# Substitutions in a nanobody designed against a Bacillaceae core-binding domain protein

The target is a core-binding (CB) domain-containing protein from Bacillaceae.

Target sequence: MNFHHAIDEFLLYLQVEKNYAANTLTGYAYDLKSLEQFLLAHNRPLDVSQLQTSTIRRFIQDQVLQHKISPKTVHRRISCLHSFSNFCLHEKLIETVYIHPSTLIINAFII

Starting nanobody, numbered sequentially along the chain: QVQLQESGGGLVQPGGSLRLSCAASGTTVSSYSMGWYRQAPGKERELVASIWRVGVTYYAESVEGRFTISRDNVKNTLYLQMNSLKPEDTAMYYCRDWYDSSWGQGTQVTVSS

Modelled complex:
């Protein structure tokens, strides 16, 4: 699924089904946009298939080393990406593949 | 098919203000995440501001606090209010939805004394 479509569905889910406050949604939008910019800068597809441990680990390293973001911002971005990855997994946004019991896999990859 | 038309650009002095408009047809502006992009001569296009379906916004660091993205569902129009303009804001400005649009012709903003 296109990365922009997945983010849009995720933010709508958080607003409607989880009743997240506007401040949290705004912070998550910034976090996901920073991941998008990382993917573009490294010539990677803007697709939810990029939600892999190796890619996320590289993204966090880039944020800390090249952009020198604060530890508080790092923690928020990790929390956002964990929530987004779980959303994409539970919603089966890679729907051309077989159904997998995949929540534990995403937690292992992100944590 | 969505069609987007930018307008509202012009020549303005440093510290001045402009409001860009993006008229949409074939869709409603609230049905899509949308954004404003700009391209200065010899540079790549960069995202300036975006608004998501849920209504939350994002701004590039270079424009935060000075620019405001908004939409008017009655007029089916996306806006970019640009305040405290600087020469660095000189560029061709484009609106775009994130689902399926090509780049339009844009609207020129020139900030000079």
């Amino acid at each position: 699924m296109n990365f922009h479509h997945a983010i849009d569905e995720f933010l709508l889910y958080l607003q409607v089904e989880k009743n997240y406050a506007a401040n949290t949604l705004t912070g998550y939008a910034y976090d996901l946009k920073s991941l998008e910019q990382f993917l573009l800068a490294h010539n990677r597809p803007l697709d939810v298939s990029q939600l892999q441990t190796s890619t996320i680990r590289r993204f966090i390293q880039d944020q800390v080393l090249q952009h020198k973001i604060s530890p508080k911002t790092v923690h928020r971005r990790i929390s956002c990406l964990h929530s987004f990855s779980n959303f994409c997994l539970h919603e089966k946004l890679i729907e051309t593949v077989y159904i997998h019991p995949s929540t534990l896999i995403i937690n292992a990859f992100i944590i | 098919q969505v069609q987007l038309q930018e307008s509202g650009g012009g020549l303005v002095q440093p510290g001045g203000s402009l409001r860009l408009s993006c008229a949409a047809s074939g869709t409603t502006v609230s049905s899509y995440s949308m954004g404003w992009y700009r391209q200065a001569p010899g540079k790549e296009r960069e995202l300036v501001a975006s608004i998501w379906r849920v209504g939350v916004t994002y701004y590039a660091e270079s424009v935060e606090g000075r620019f405001t993205i908004s939409r008017d569902n009655v007029k089916n129009t996306l806006y970019l209010q640009m305040n405290s303009l600087k020469p660095e804001d000189t560029a061709m400005y484009y609106c775009r939805d994130w689902y399926d649009s090509s780049w339009g012709q844009g609207t020129q903003v020139t900030v000079s004394s």

All structures and binding effects described here are computed predictions, not measurements.

## 1. Positions 33, 54 and 99

The first variant combines S to K at position 33 (CDR1), V to P at position 54 (CDR2) and Y to Q at position 99 (CDR3), and is predicted to bind less strongly than the starting design. Neither nanobody has a reliably modelled pose, so contacts cannot explain the difference. The starting design remains the incumbent.

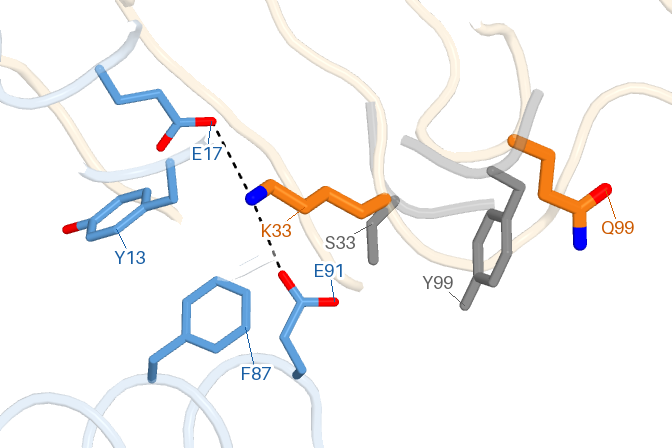
S to K at position 33 and Y to Q at position 99, with the old binder laid onto the new pose, old side chains gray, new ones orange and target Y13, E17, F87 and E91 blue. Throughout, dashed lines are the polar contacts of just the one model drawn; the text follows the consensus of the predictions, so the two can differ.

## 2. Position 98

The variant with W to G at position 98, in CDR3, is predicted to bind the target worse and is dropped. It loses a large aromatic side chain, but its placement is too uncertain to identify any lost interaction.

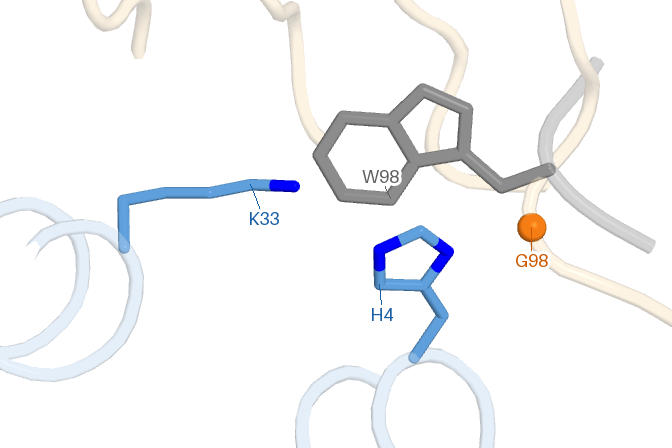
W to G at position 98, with target H4 and K33.

## 3. Position 98

W to K at position 98 is expected to weaken binding. A flexible, positively charged side chain does not settle the pose either, and the incumbent keeps W98.

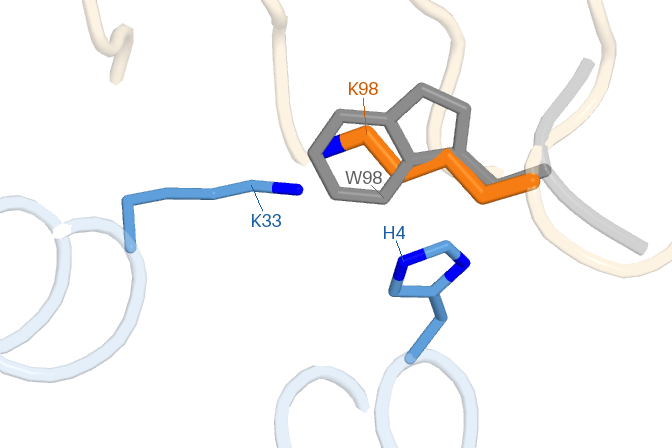
W to K at position 98, with target H4 and K33.

## 4. Positions 54, 58 and 59

The CDR2 variant with V to G at position 54, Y to K at position 58 and Y to L at position 59 is computed to bind less strongly. With the pose still unresolved, the cause is unknown, and none of the substitutions is kept.

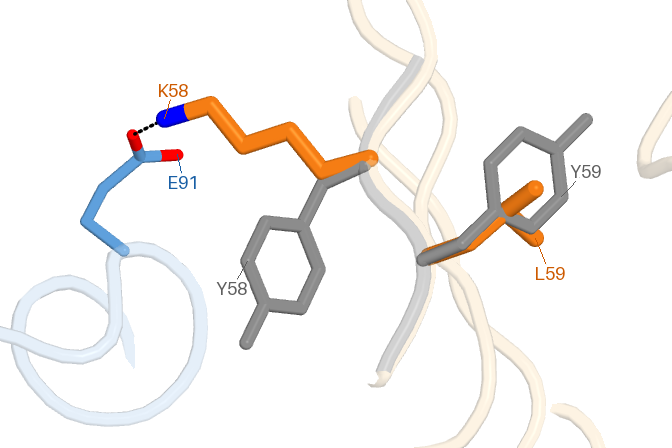
Y to K at position 58 and Y to L at position 59, with target E91 and the old binder laid onto the new pose.

## 5. Positions 31, 52 and 58

The variant with S to M at position 31, W to Y at position 52 and Y to N at position 58 is predicted to bind the target better. A well-defined pose now appears, with CDR2 against the target's helices. Binder Y52 rests against target H4, I7, A29 and K33 and hydrogen-bonds to E36. Binder N58 contacts target K33 and hydrogen-bonds to E36 and Q37, while M31 in CDR1 makes no consistent contact.

The CDR2 pair is the likelier source of the gain, since a phenol ring and a small amide suit this partly nonpolar, partly polar surface, although no substitution is tested alone. All three enter the new incumbent.

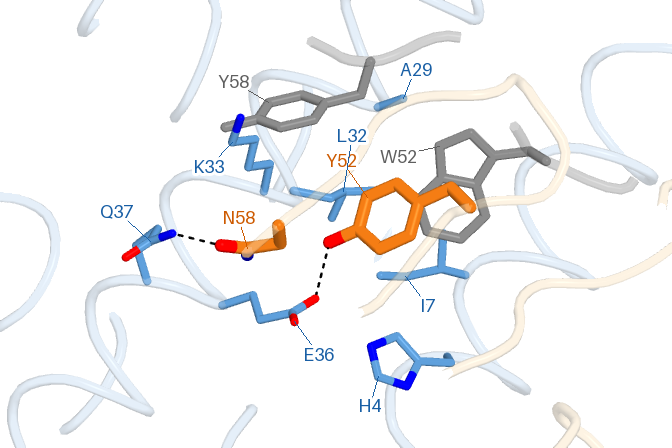
W to Y at position 52 and Y to N at position 58, with target H4, I7, A29, L32, K33, E36 and Q37.

## 6. Position 52

Y to P at position 52 is expected to weaken binding greatly. The pose becomes uncertain again, plausibly because proline lacks the ring that lies against target I7 and A29 and also constrains the CDR2 backbone. The incumbent keeps Y52.

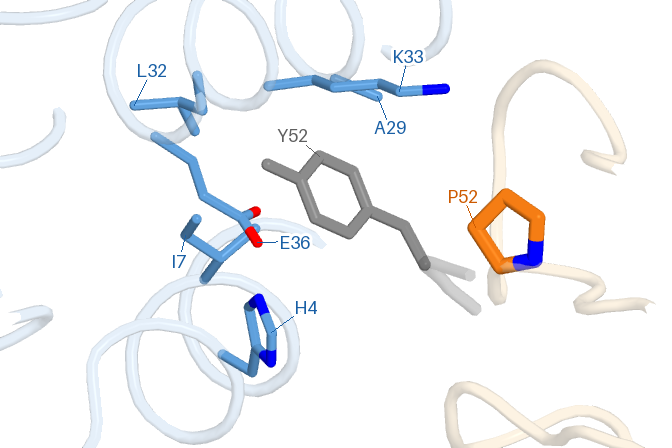
Y to P at position 52, with target H4, I7, A29, L32, K33 and E36.

## 7. Positions 32, 59 and 98

The variant with Y to N at position 32, Y to W at position 59 and W to K at position 98 is predicted to bind more strongly. Binder Y32 only grazes target D8, and N32 has no stable partner. Binder W59 replaces a marginal contact with target Q37 by a backbone hydrogen bond to K33. Binder K98 hydrogen-bonds to target H4, against which the tryptophan had packed.

The pose also shifts. Binder Y52 gains packing against target D8 and L11, and binder R53 gains a backbone hydrogen bond to D8, while binder S33 and S50 lose their hydrogen bonds to target D8 and E36, respectively. The substitutions' effects cannot be separated, and they are carried forward together.

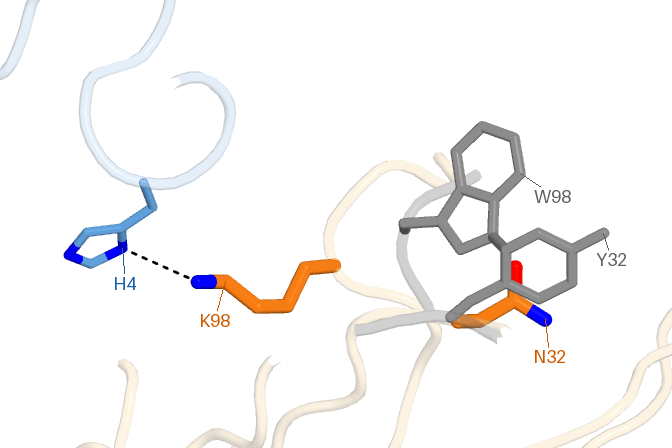
W to K at position 98 and Y to N at position 32, with target H4 and the old binder laid onto the new pose.

## 8. Position 100

The variant with D to S at position 100, in CDR3, is predicted to bind the target better and becomes the incumbent. Neither residue consistently touches the target, so the effect appears indirect. In an altered pose, binder S33 regains its hydrogen bonds to target D8, and framework L47 meets target K33. In exchange, target D8 loses its packing with binder Y52 and its salt bridge with R53, and binder N58 loses a hydrogen bond to target K33.

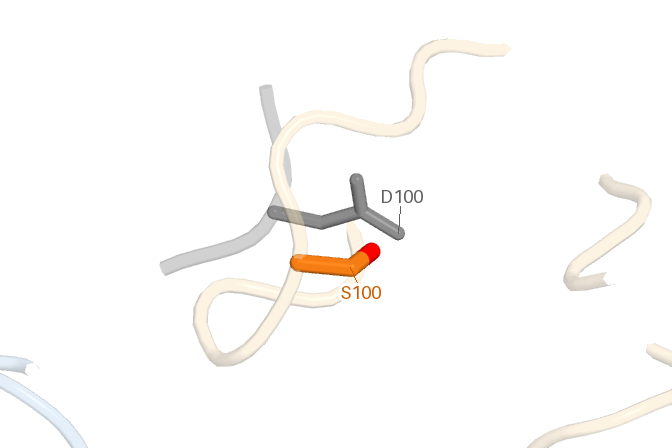
D to S at position 100, with the old binder laid onto the new pose and no target residue near enough to draw.

## 9. Position 56

V to A at position 56 is expected to weaken binding sharply. This CDR2 valine sits against target L25 and T26, whereas alanine only brushes them, along with L11 and A29. The smaller side chain probably leaves this largely nonpolar patch underfilled. Binder S33 and L47 also lose their newly gained contacts, although Y52 and R53 recover theirs with target D8. V56 stays.

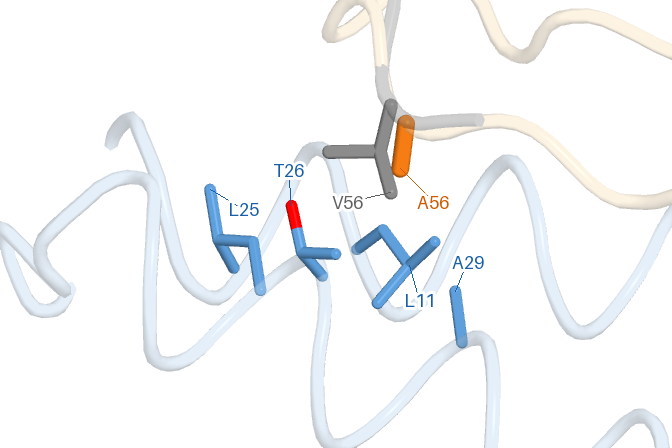
V to A at position 56, with target L11, L25, T26 and A29.

## 10. Position 57

The variant with T to L at position 57, in CDR2, is computed to bind much less strongly and is discarded. Threonine makes only glancing contact with target T26, as leucine does with Y30, and binder N58 gains packing against target A29. These contacts do not explain so large a loss.

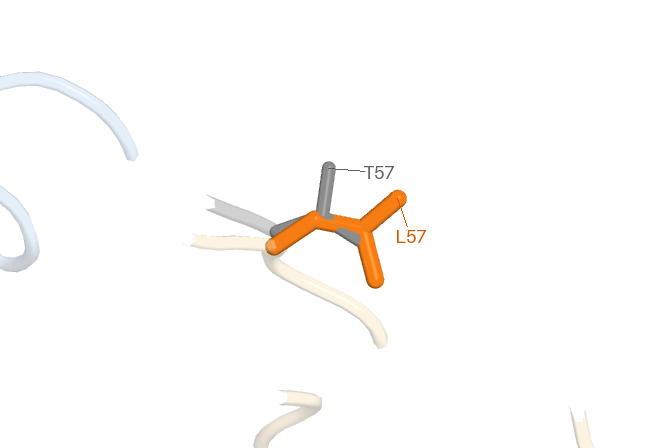
T to L at position 57, with no target residue near enough to draw.

## 11. Position 33

The variant with S to V at position 33 is predicted to bind the target far worse. Binder S33 hydrogen-bonds to target D8 through both backbone and side chain, while the valine variant cannot be placed reliably. The missing hydroxyl may matter, but variant 7 improved while losing those bonds, so valine's branched bulk may also interfere. S33 is retained.

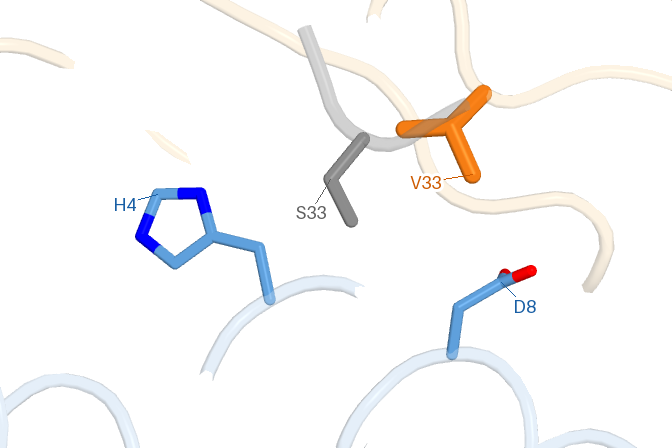
S to V at position 33, with target H4 and D8.

## 12. Position 52

Y to D at position 52 is expected to weaken binding severely. The incumbent's tyrosine covers target I7, L11 and A29, and with aspartate no dependable pose remains. A short, charged side chain is presumably a poor match for this hydrophobic patch, particularly beside the target's acidic D8. The incumbent is unchanged.

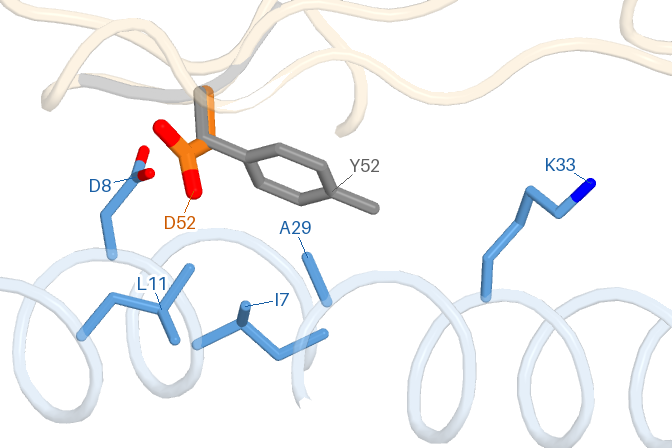
Y to D at position 52, laid onto the earlier design's pose, with target I7, D8, L11, A29 and K33.

## 13. Position 99

The variant with Y to T at position 99 is predicted to bind less strongly. Binder Y99 lies against target H4, H5 and D8 and hydrogen-bonds to D8, whereas threonine only skims N2, H4 and D8. Threonine keeps a hydroxyl but apparently lacks the ring's reach and surface, and Y99 stays.

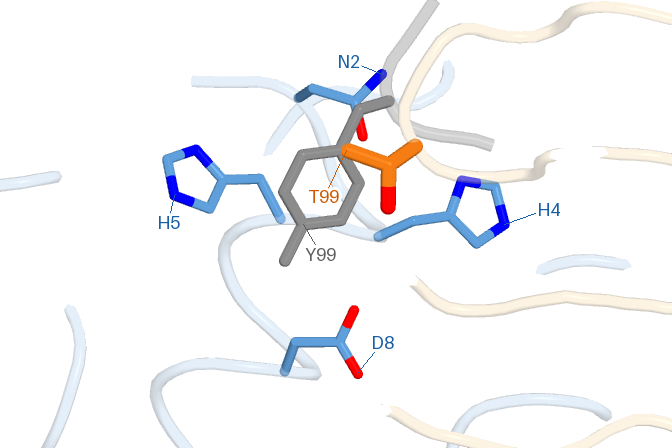
Y to T at position 99, with target N2, H4, H5 and D8.

## 14. Positions 54, 58 and 98

The variant with V to I at position 54, N to E at position 58 and K to N at position 98 is predicted to bind the target far worse. Binder I54 keeps valine's contacts with target L11, L12 and Q15 and adds L25, which binder V56 loses. Binder E58 still meets target Y30 and K33, but gives up asparagine's hydrogen bond to the A29 backbone and brings a negative charge near target E36. Binder N98 retains contact with target N2 and H4 but lacks lysine's salt bridge to E36.

Target D8 also loses a hydrogen bond from binder S33 and packing from R53. Charge repulsion is a plausible contributor, though no single substitution can be blamed, and none is kept.

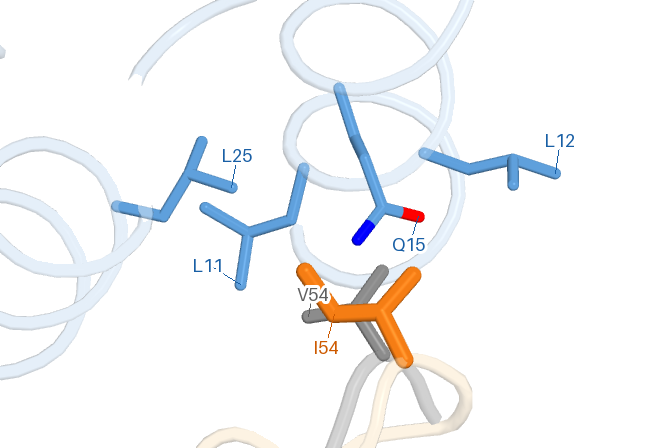
V to I at position 54, with target L11, L12, Q15 and L25.

## 15. Position 52

Y to L at position 52 is expected to weaken binding greatly. Tyrosine's packing against target I7, L11 and A29 again gives way to an uncertain pose. Together with the proline and aspartate results, this suggests that the site needs the ring's size or flat shape, and that hydrophobicity alone is insufficient. Y52 remains.

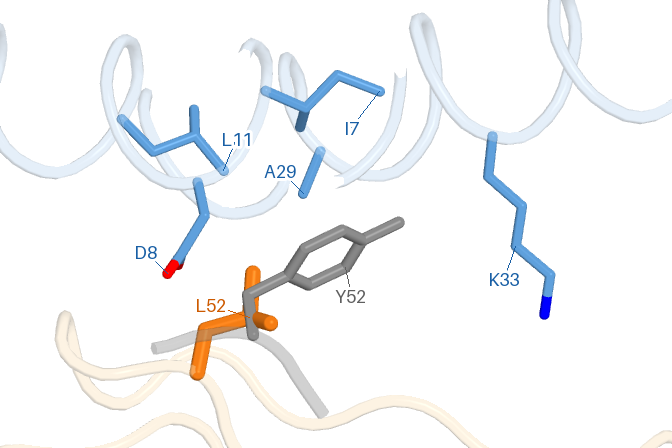
Y to L at position 52, with target I7, D8, L11, A29 and K33.

## 16. Position 98

The variant with K to G at position 98 is predicted to bind more strongly and becomes the incumbent. Lysine makes a backbone hydrogen bond to target N2, lies against H4 and forms a salt bridge with E36, while glycine only lightly touches N2, H4 and H5. However, binder S33 now packs against target H4, and both S33 and framework Y37 hydrogen-bond to it. Binder W59 loses a backbone hydrogen bond to target Y30, and binder Y99 loses its packing against target H4.

Removing the side chain may give the histidine room to reach its new partners. Glycine here was unfavorable in variant 2, so the benefit seems to depend on the substitutions adopted since.

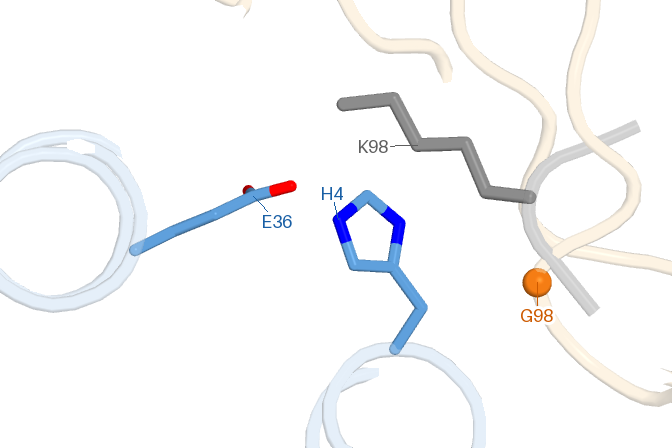
K to G at position 98, with target H4 and E36.

## Final design and target preferences

Variant 16 is the best design overall, with a confidently modelled interface and far better predicted binding than the start. It carries the new residues M31, N32, Y52, N58, W59, G98 and S100.

Final sequence: QVQLQESGGGLVQPGGSLRLSCAASGTTVSMNSMGWYRQAPGKERELVASIYRVGVTNWAESVEGRFTISRDNVKNTLYLQMNSLKPEDTAMYYCRDGYSSSWGQGTQVTVSS

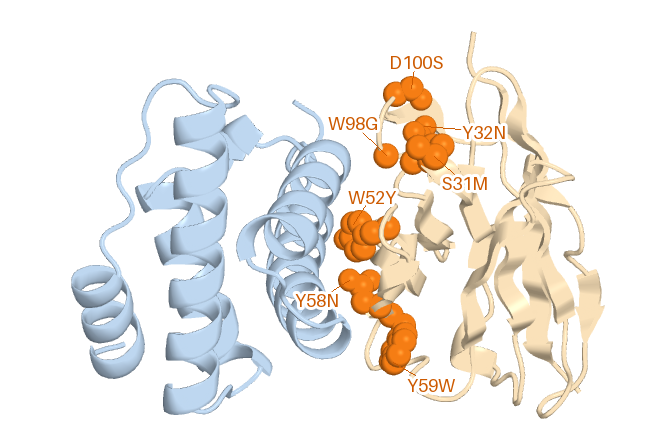
The final complex, with the target pale blue, the binder pale orange and side chains that differ from the start as orange spheres.

The predictions favor an interface centered on CDR2. Tyrosine at binder position 52 covers target H4, I7, L11 and A29, valine at 54 meets L11, L12 and Q15, and valine at 56 meets L25 and T26. A neutral amide at 58 hydrogen-bonds to the target's A29 backbone, although positions 54 and 58 were only varied alongside others.

Around target H4 and D8, the predictions favor a small, polar serine at binder position 33, a tyrosine ring at 99 and, once the pose is established, glycine at 98. Framework Y37 and L47 extend the interface across target K33, E36 and L40. Threonine is preferred to leucine at binder position 57, and serine to aspartate at 100, despite little direct contact.

The substitutions to avoid, on these predictions, are proline, aspartate or leucine at 52, valine at 33, shorter side chains at 56 or 99, and possibly any that place a negative charge beside target E36.